The starting design was a 64-residue helical minibinder, set against a C4-type zinc ribbon domain-containing protein from an unclassified Verrucomicrobiota bacterium. Every structure and binding effect described here was predicted; nothing was measured.

Target sequence: MSTIVNDLFALQQILARGDSAPAAKMALIQPLRERVPPAILAHFLRSLACGRRGVSLVRHGVCSECHIRVARATIHSLARPTDLHLCESCGAFLMLAPEEMPEAVPAPTPLAPAGPRRRGRPATLVVA

Starting design: SKRRIRVKQLEIMFRIMDALEAGGPSEADKAEIRRMYREVIREQRRLGLSDPEFERFVEEVLRQ

In silico complex, binder last:
């Protein structure tokens, strides 16, 4: 499943490859550009032009670009990439490293009973 | 820096993609692409860099 931050990360990787044929790069870039909103793409490109990373992976709770700890609530939100998050310190778009995704391997045996009595915390109700 | 040049090259590629999707490149498209291209080449030269494949690609588009 592709998200905006995954598309930006893919674009960042394509740009890092220095010897790819331009026509091949265009074919890879075209669908990414179509999916990423223009304002977000502009911010990403400005960051790269200023010598910063556009996307930073979060590993062990830390932004890999600036090495500052990311708030736990933000890390939880990164596991569900419906929103974009910027590092408060360096401004890079945050992406949870794939090996850090808690939902990548479903928990077949929950730590608490999974009976019909509760659905989780009330504060997690999301308006559609 | 080398990253800035790659961003500028990408912007040219976006402009080419827009022109091709619109059925171009028109002469107005080419004028803008040429302006952006000259800026990139100037910056590459200042930094002692070259990208022959990118240069060949853009120049071919401008020849159409």
């Amino acid at each position: 499943m592709s998200t905006i931050v995954n598309d930006l990360f893919a674009l960042q990787q394509i740009l890092a490859r220095g010897d790819s044929a331009p026509a091949a790069k265009m074919a890879l870039i075209q669908p990414l550009r179509e999916r990423v909103p223009p304002a977000i793409l502009a911010h990403f490109l400005r960051s790269l032009a200023c010598g910063r990373r556009g996307v930073s992976l979060v590993r062990h709770g830390v932004c890999s670009e600036c090495h500052i700890r990311v708030a736990r609530a933000t890390i939880h939100s990164l596991a569900r990439p419906t929103d974009l998050h910027l590092c408060e310190s360096c401004g890079a778009f945050l992406m949870l490293a794939p090996e850090e995704m808690p939902e990548a391997v479903p928990a077949p045996t929950p730590l608490a009973p999974a009976g019909p009595r509760r659905r989780g915390r009330p504060a997690t109700l999301v308006v559609a | 820096s080398k990253r800035r040049i790659r961003v500028k090259q990408l912007e040219i590629m976006f402009r080419i993609m827009d022109a091709l999707e619109a059925g171009g490149p028109s002469e107005a498209d080419k004028a803008e692409i040429r302006r952006m291209y000259r800026e990139v080449i100037r910056e590459q030269r200042r930094l002692g860099l070259s990208d022959p494949e990118f240069e060949r690609f853009v120049e071919e588009v401008l020849r159409q």

The binder's first helix lay across a mostly helical, hydrophobic patch of the target, presenting Val7, Leu10, Met13, Phe14, Ile16 and Met17, with polar contacts from Arg3, Arg6 and Asp18. Its third helix added Glu53 and Phe57. Each variant was built on the best design so far, the parent, and compared with it.

## Positions 14, 16 and 57

The first variant had tyrosine in place of Phe14, glutamate in place of Ile16 and tyrosine in place of Phe57. Phe14 had rested on the target's Ile29, Arg33 and Leu41, Ile16 on its Met26, and Phe57 on its Pro22, Ala23 and Met26. The variant ranked far lower, with no reliable pose. All three substitutions brought polar groups to greasy contacts, a plausible cost.

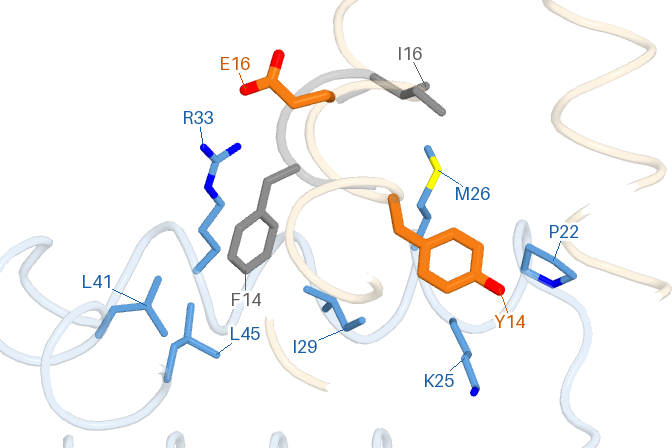
Tyr14 and Glu16 overlaid on the parent's pose near target Met26, Ile29 and Leu41, with old side chains gray, new ones orange and target residues blue. Throughout, dashed lines are the polar contacts of just the one model drawn; a bond that most other predictions lack is treated as absent in the text.

## Positions 4, 18 and 20

Next came aspartate in place of Arg4, methionine in place of Asp18 and phenylalanine in place of Leu20. Asp18 had formed a salt bridge with the target's Arg33, while the other two only grazed the target. The modelled interaction got much weaker, and the binder's placement became uncertain. Losing the bridge was a likely cause, though it was not tested alone.

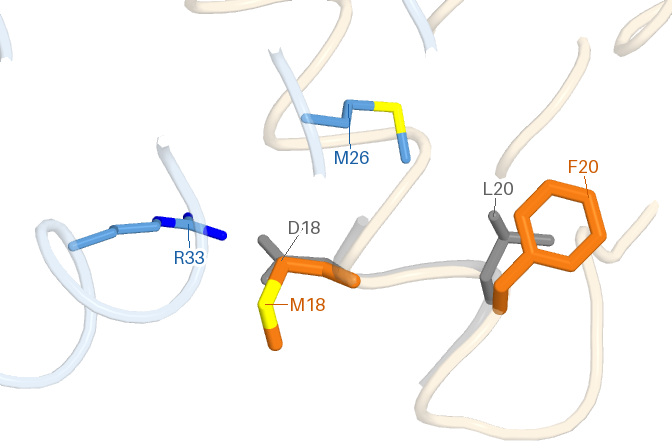
Met18 and Phe20 overlaid on the parent's pose, with target Met26 and Arg33.

## Positions 4, 17 and 53

This variant carried phenylalanine in place of both Arg4 and Met17, and arginine in place of Glu53. These had respectively brushed the target's Ala49, lain against its Met26 and Gln30, and leaned on its Pro22. It ranked lower. Phe4 settled on Ala49, Phe17 kept the methionine's partners, and Arg53 hydrogen-bonded to the target's Asp19 backbone. But binder positions 10, 13 and 14 lost contacts, suggesting that added bulk had disturbed the helix's seating.

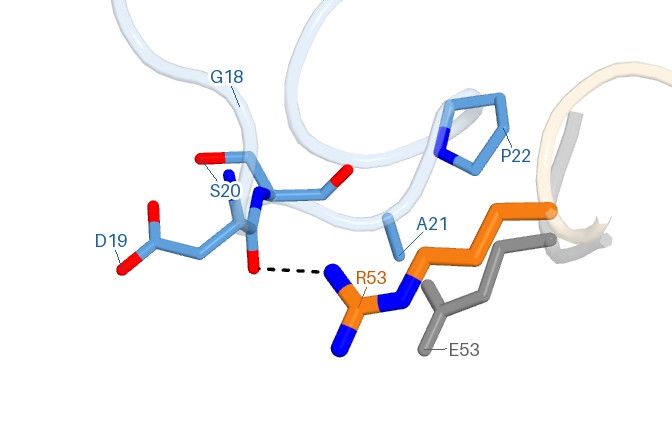
Arginine in place of Glu53, beside target residues Gly18 to Pro22.

## Positions 3 and 7

Here we had aspartate in place of Arg3 and phenylalanine in place of Val7. Arg3 had hydrogen-bonded to the target's backbone at Gly51 and Arg52, and Val7 had sat against its Leu45, Leu48 and Ala49. The modelled interaction got weaker. Asp3 made no lasting contact, while Phe7 kept the valine's partners. Either the acid or the larger ring could have been responsible.

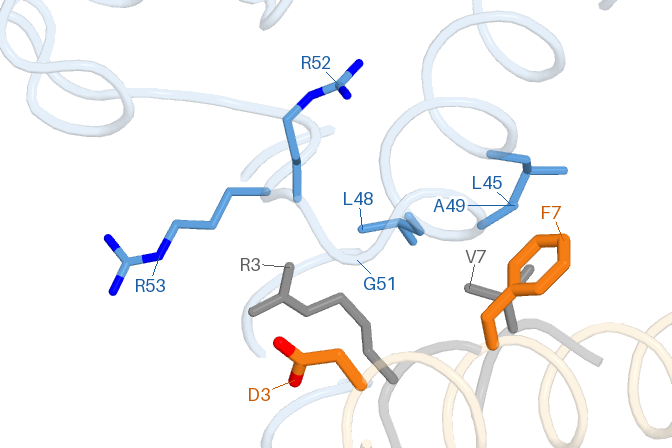
Asp3 and Phe7, with target Leu45, Leu48, Ala49, Gly51 and Arg52.

## Position 10

Now take glutamate in place of Leu10, which had nestled among the target's Leu11, Leu15 and Ile29. This variant ranked far lower and yielded no trustworthy pose. A short acidic side chain probably could not keep its charge in water among those hydrocarbon neighbours.

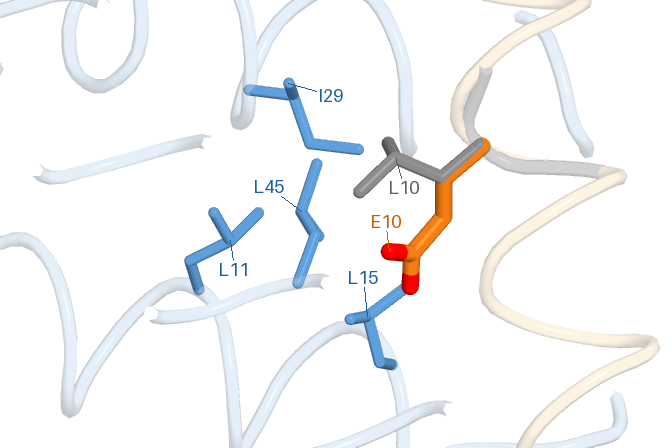
Glu10 overlaid on the parent's pose, among target Leu11, Leu15, Ile29 and Leu45.

## Positions 4 and 57

Lysine in place of Arg4, which skimmed the target's Ala49, came with leucine in place of Phe57, which covered its Pro22, Ala23 and Met26. The ranking fell, and the pose was uncertain. Since lysine preserved the charge at a marginal position, losing the flat aromatic ring seemed the likelier cause.

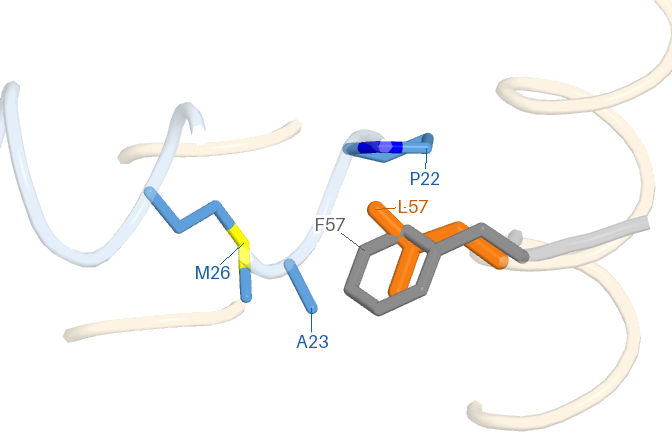
Leucine in place of Phe57, near target Pro22, Ala23 and Met26.

## Position 14

Tyrosine in place of Phe14 then appeared alone, at the contact with the target's Ile29, Arg33 and Leu41. The modelled interaction got much weaker, without a dependable pose. One hydroxyl was enough, perhaps because it lacked room or a hydrogen-bond partner. It could also have accounted for the first variant's result.

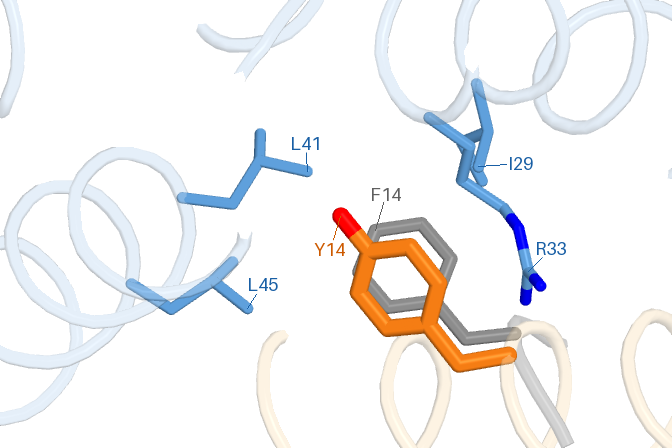
Tyrosine in place of Phe14, near target Ile29, Arg33, Leu41 and Leu45.

## Positions 3 and 13

The next pair was glycine in place of Arg3, the target's backbone partner at Gly51 and Arg52, and phenylalanine in place of Met13, which had touched its Pro22, Lys25 and Met26. This variant ranked far higher and became the parent. Phe13 lay on Pro22 and Met26, Gly3 scarcely reached the target, and the binder's Leu10 traded target Leu11 for Leu45. A rigid ring may have filled the site better, though neither substitution was isolated. Arg3's hydrogen bonds were evidently dispensable here.

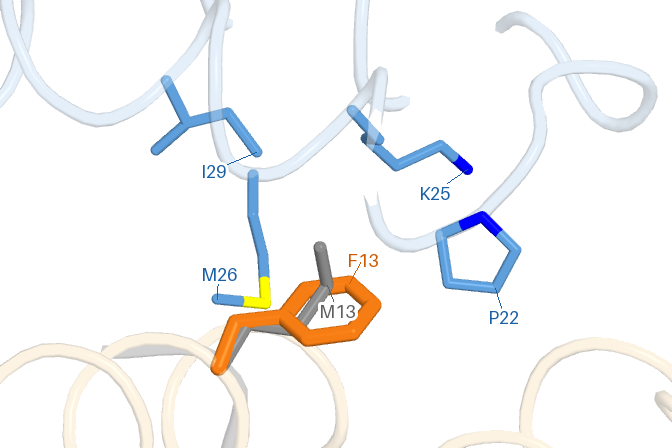
Phenylalanine in place of Met13, with target Pro22, Lys25, Met26 and Ile29.

## Position 6

What about alanine in place of Arg6, which by now only brushed the target's Leu15 and Ala16? The ranking was essentially unchanged, and the parent stayed. Ala6 still grazed Leu15, so the long side chain had apparently contributed little.

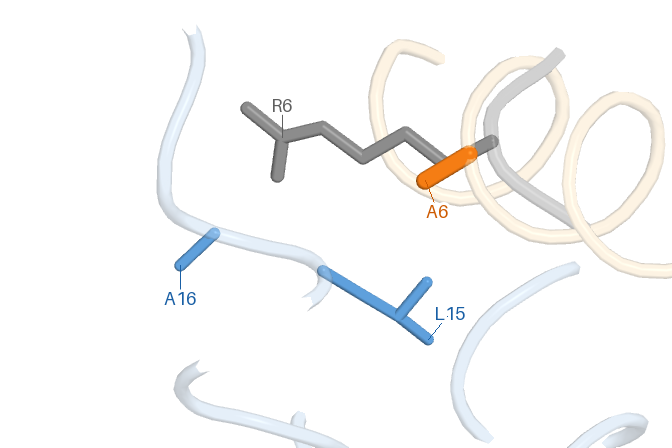
Alanine in place of Arg6, near target Leu15 and Ala16.

## Positions 3, 10 and 21

This variant combined aspartate in place of Gly3, tyrosine in place of Leu10 and glycine in place of Glu21. Gly3 had been peripheral, Leu10 had touched the target's Leu15, Ile29 and Leu45, and Glu21 had hydrogen-bonded to its Gln30, close to its like-charged Glu34. The modelled interaction got far weaker. Asp3 met target Gly51, Tyr10 hydrogen-bonded to the backbone of target Leu11 and Leu15, and Gly21 touched nothing steadily. Those new bonds may not have repaid burying a bulky polar ring, and glycine may have loosened the helix.

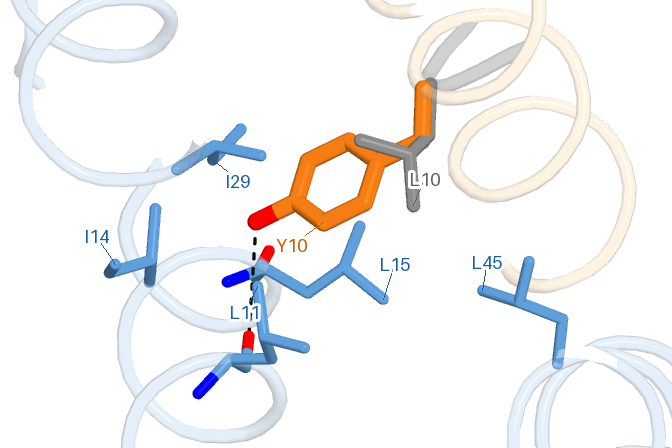
Tyrosine in place of Leu10, among target Leu11, Leu15, Ile29 and Leu45.

## Position 53

With tryptophan in place of Glu53, a neighbour of the target's Pro22, the design ranked far lower. Trp53 touched both Ala21 and Pro22 of the target, so the contacts did not explain the drop. The ring may have been too bulky beside that loop.

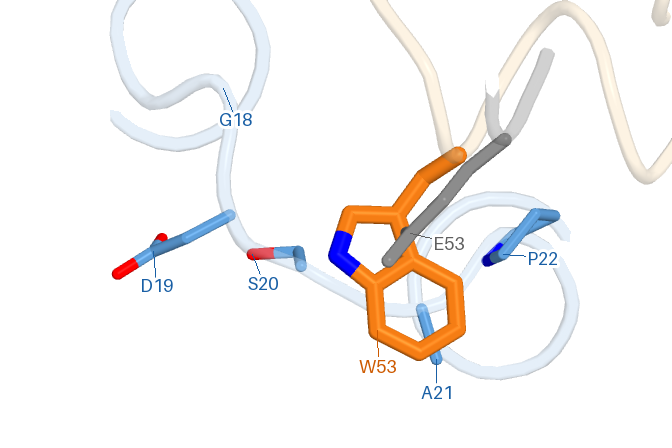
Tryptophan in place of Glu53, beside target residues Gly18 to Pro22.

## Positions 4, 10 and 21

Then came glutamate in place of Arg4, arginine in place of Leu10 and isoleucine in place of Glu21. Arg4 had skimmed the target's Leu48 and Ala49, Leu10 had sat in its leucine-rich patch, and Glu21 had faced its Gln30 and Glu34. The variant ranked about level, and the parent was kept. The pose shifted, however. Arg10 hydrogen-bonded to the target's backbone at Leu48 and Ala49, Ile21 found its Pro38, Leu41, Ala42 and Leu45, and the binder's Val7 lost its packing. The charge was apparently accommodated through a different fit.

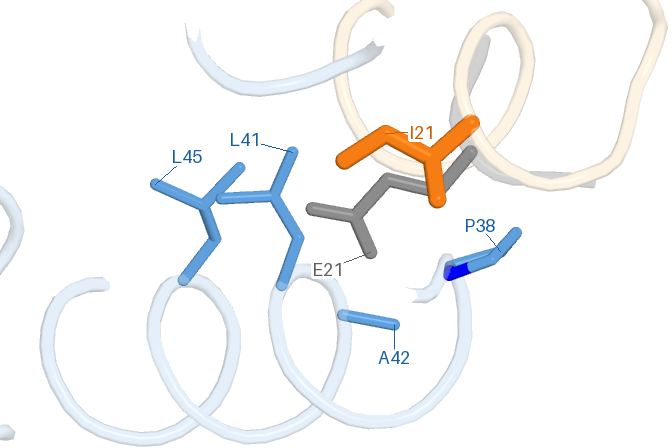
Isoleucine in place of Glu21 near target Pro38, Leu41, Ala42 and Leu45, with the parent overlaid on the new pose.

## Positions 6, 21 and 47

Alanine in place of Arg6 returned, with lysine in place of Glu21 and alanine in place of Leu47. Arg6 was marginal, Glu21 lay by the target's Gln30 and Glu34, and Leu47, on the second helix, had no steady target contact. The modelled interaction got stronger, making this the new parent. Lys21 just reached Glu34, and neither alanine held a contact. Relief of charge repulsion was a reasonable explanation, although Ala47 could have contributed.

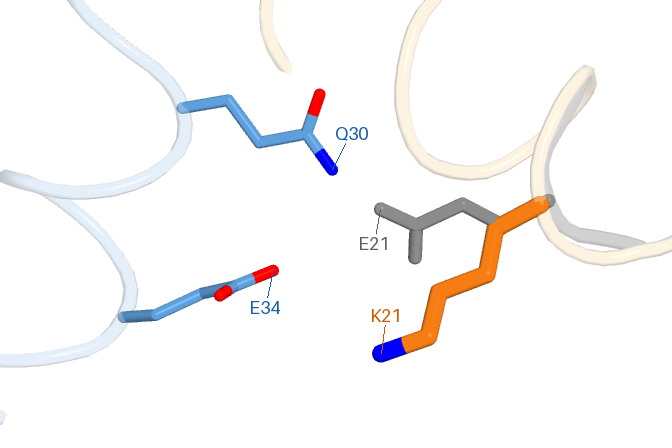
Lysine in place of Glu21, near target Gln30 and Glu34.

## Position 37

Asparagine in place of Tyr37 altered a second-helix position with no lasting target contact. It ranked higher and was carried forward. Asn37 stayed clear of the target too, but the binder's Leu10 regained target Leu11, and Phe13 reached target Ile29. The effect was presumably indirect, through the packing of the binder's helices.

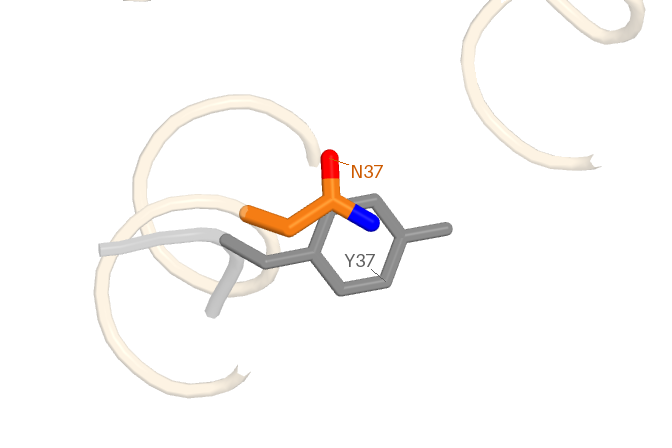
Asparagine in place of Tyr37, with no target residue close enough to draw.

## Positions 20 and 57

Glutamate in place of Leu20, which grazed the target's Met26, accompanied alanine in place of Phe57, which spanned its Pro22, Ala23 and Met26. The ranking dropped sharply. Glu20 made no steady contact and Ala57 kept only Pro22, so lost hydrophobic cover around Met26 was a likely reason.

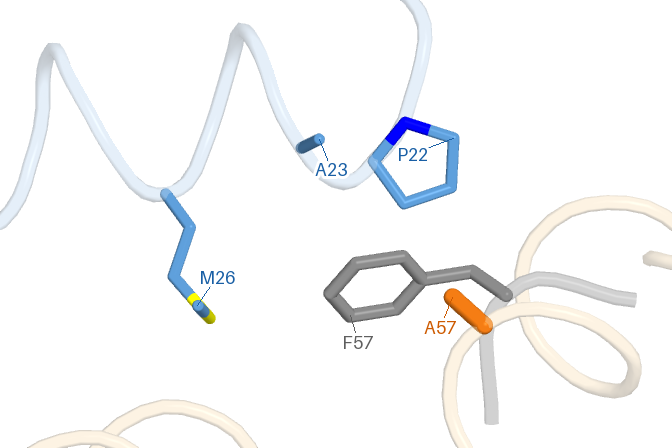
Alanine in place of Phe57, with target Pro22, Ala23 and Met26.

## Position 53 again

Lysine in place of Glu53 reversed a charge beside the target's Pro22. The modelled interaction held about steady, and the parent remained. Lys53 still leaned on Pro22, suggesting that a slender side chain mattered more than its charge.

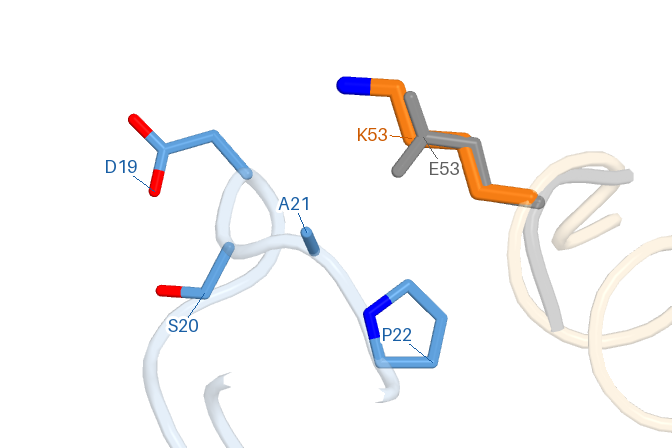
Lysine in place of Glu53, beside target residues Asp19 to Pro22.

## What the predictions favored

The best design overall was the Asn37 variant, which also carried Gly3, Ala6, Phe13, Lys21 and Ala47. It ranked far higher than the start, with a confidently predicted interface.

Final design: SKGRIAVKQLEIFFRIMDALKAGGPSEADKAEIRRMNREVIREQRRAGLSDPEFERFVEEVLRQ

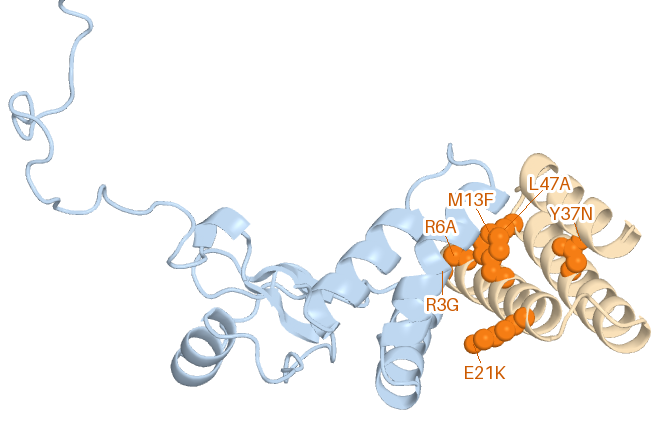
The final complex, target pale blue and binder pale orange, with side chains that differ from the start as orange spheres.

The predictions favored a continuous hydrophobic face on the binder. Val7 and Leu10 supplied aliphatic side chains for the target's Leu11, Leu15, Leu45 and Leu48, and Phe14 an unmodified ring for its Leu41 and Arg33. Phe13, Ile16, Met17 and Phe57 surrounded the target's Met26, with both rings also on its Pro22. At the edges, the favored design paired Asp18 with target Arg33 and had no acid facing target Glu34.

The clearest things to avoid in the binder were glutamate at 10, tyrosine at 14 and tryptophan at 53. Every variant that replaced Phe57 also ranked lower, though always alongside other substitutions.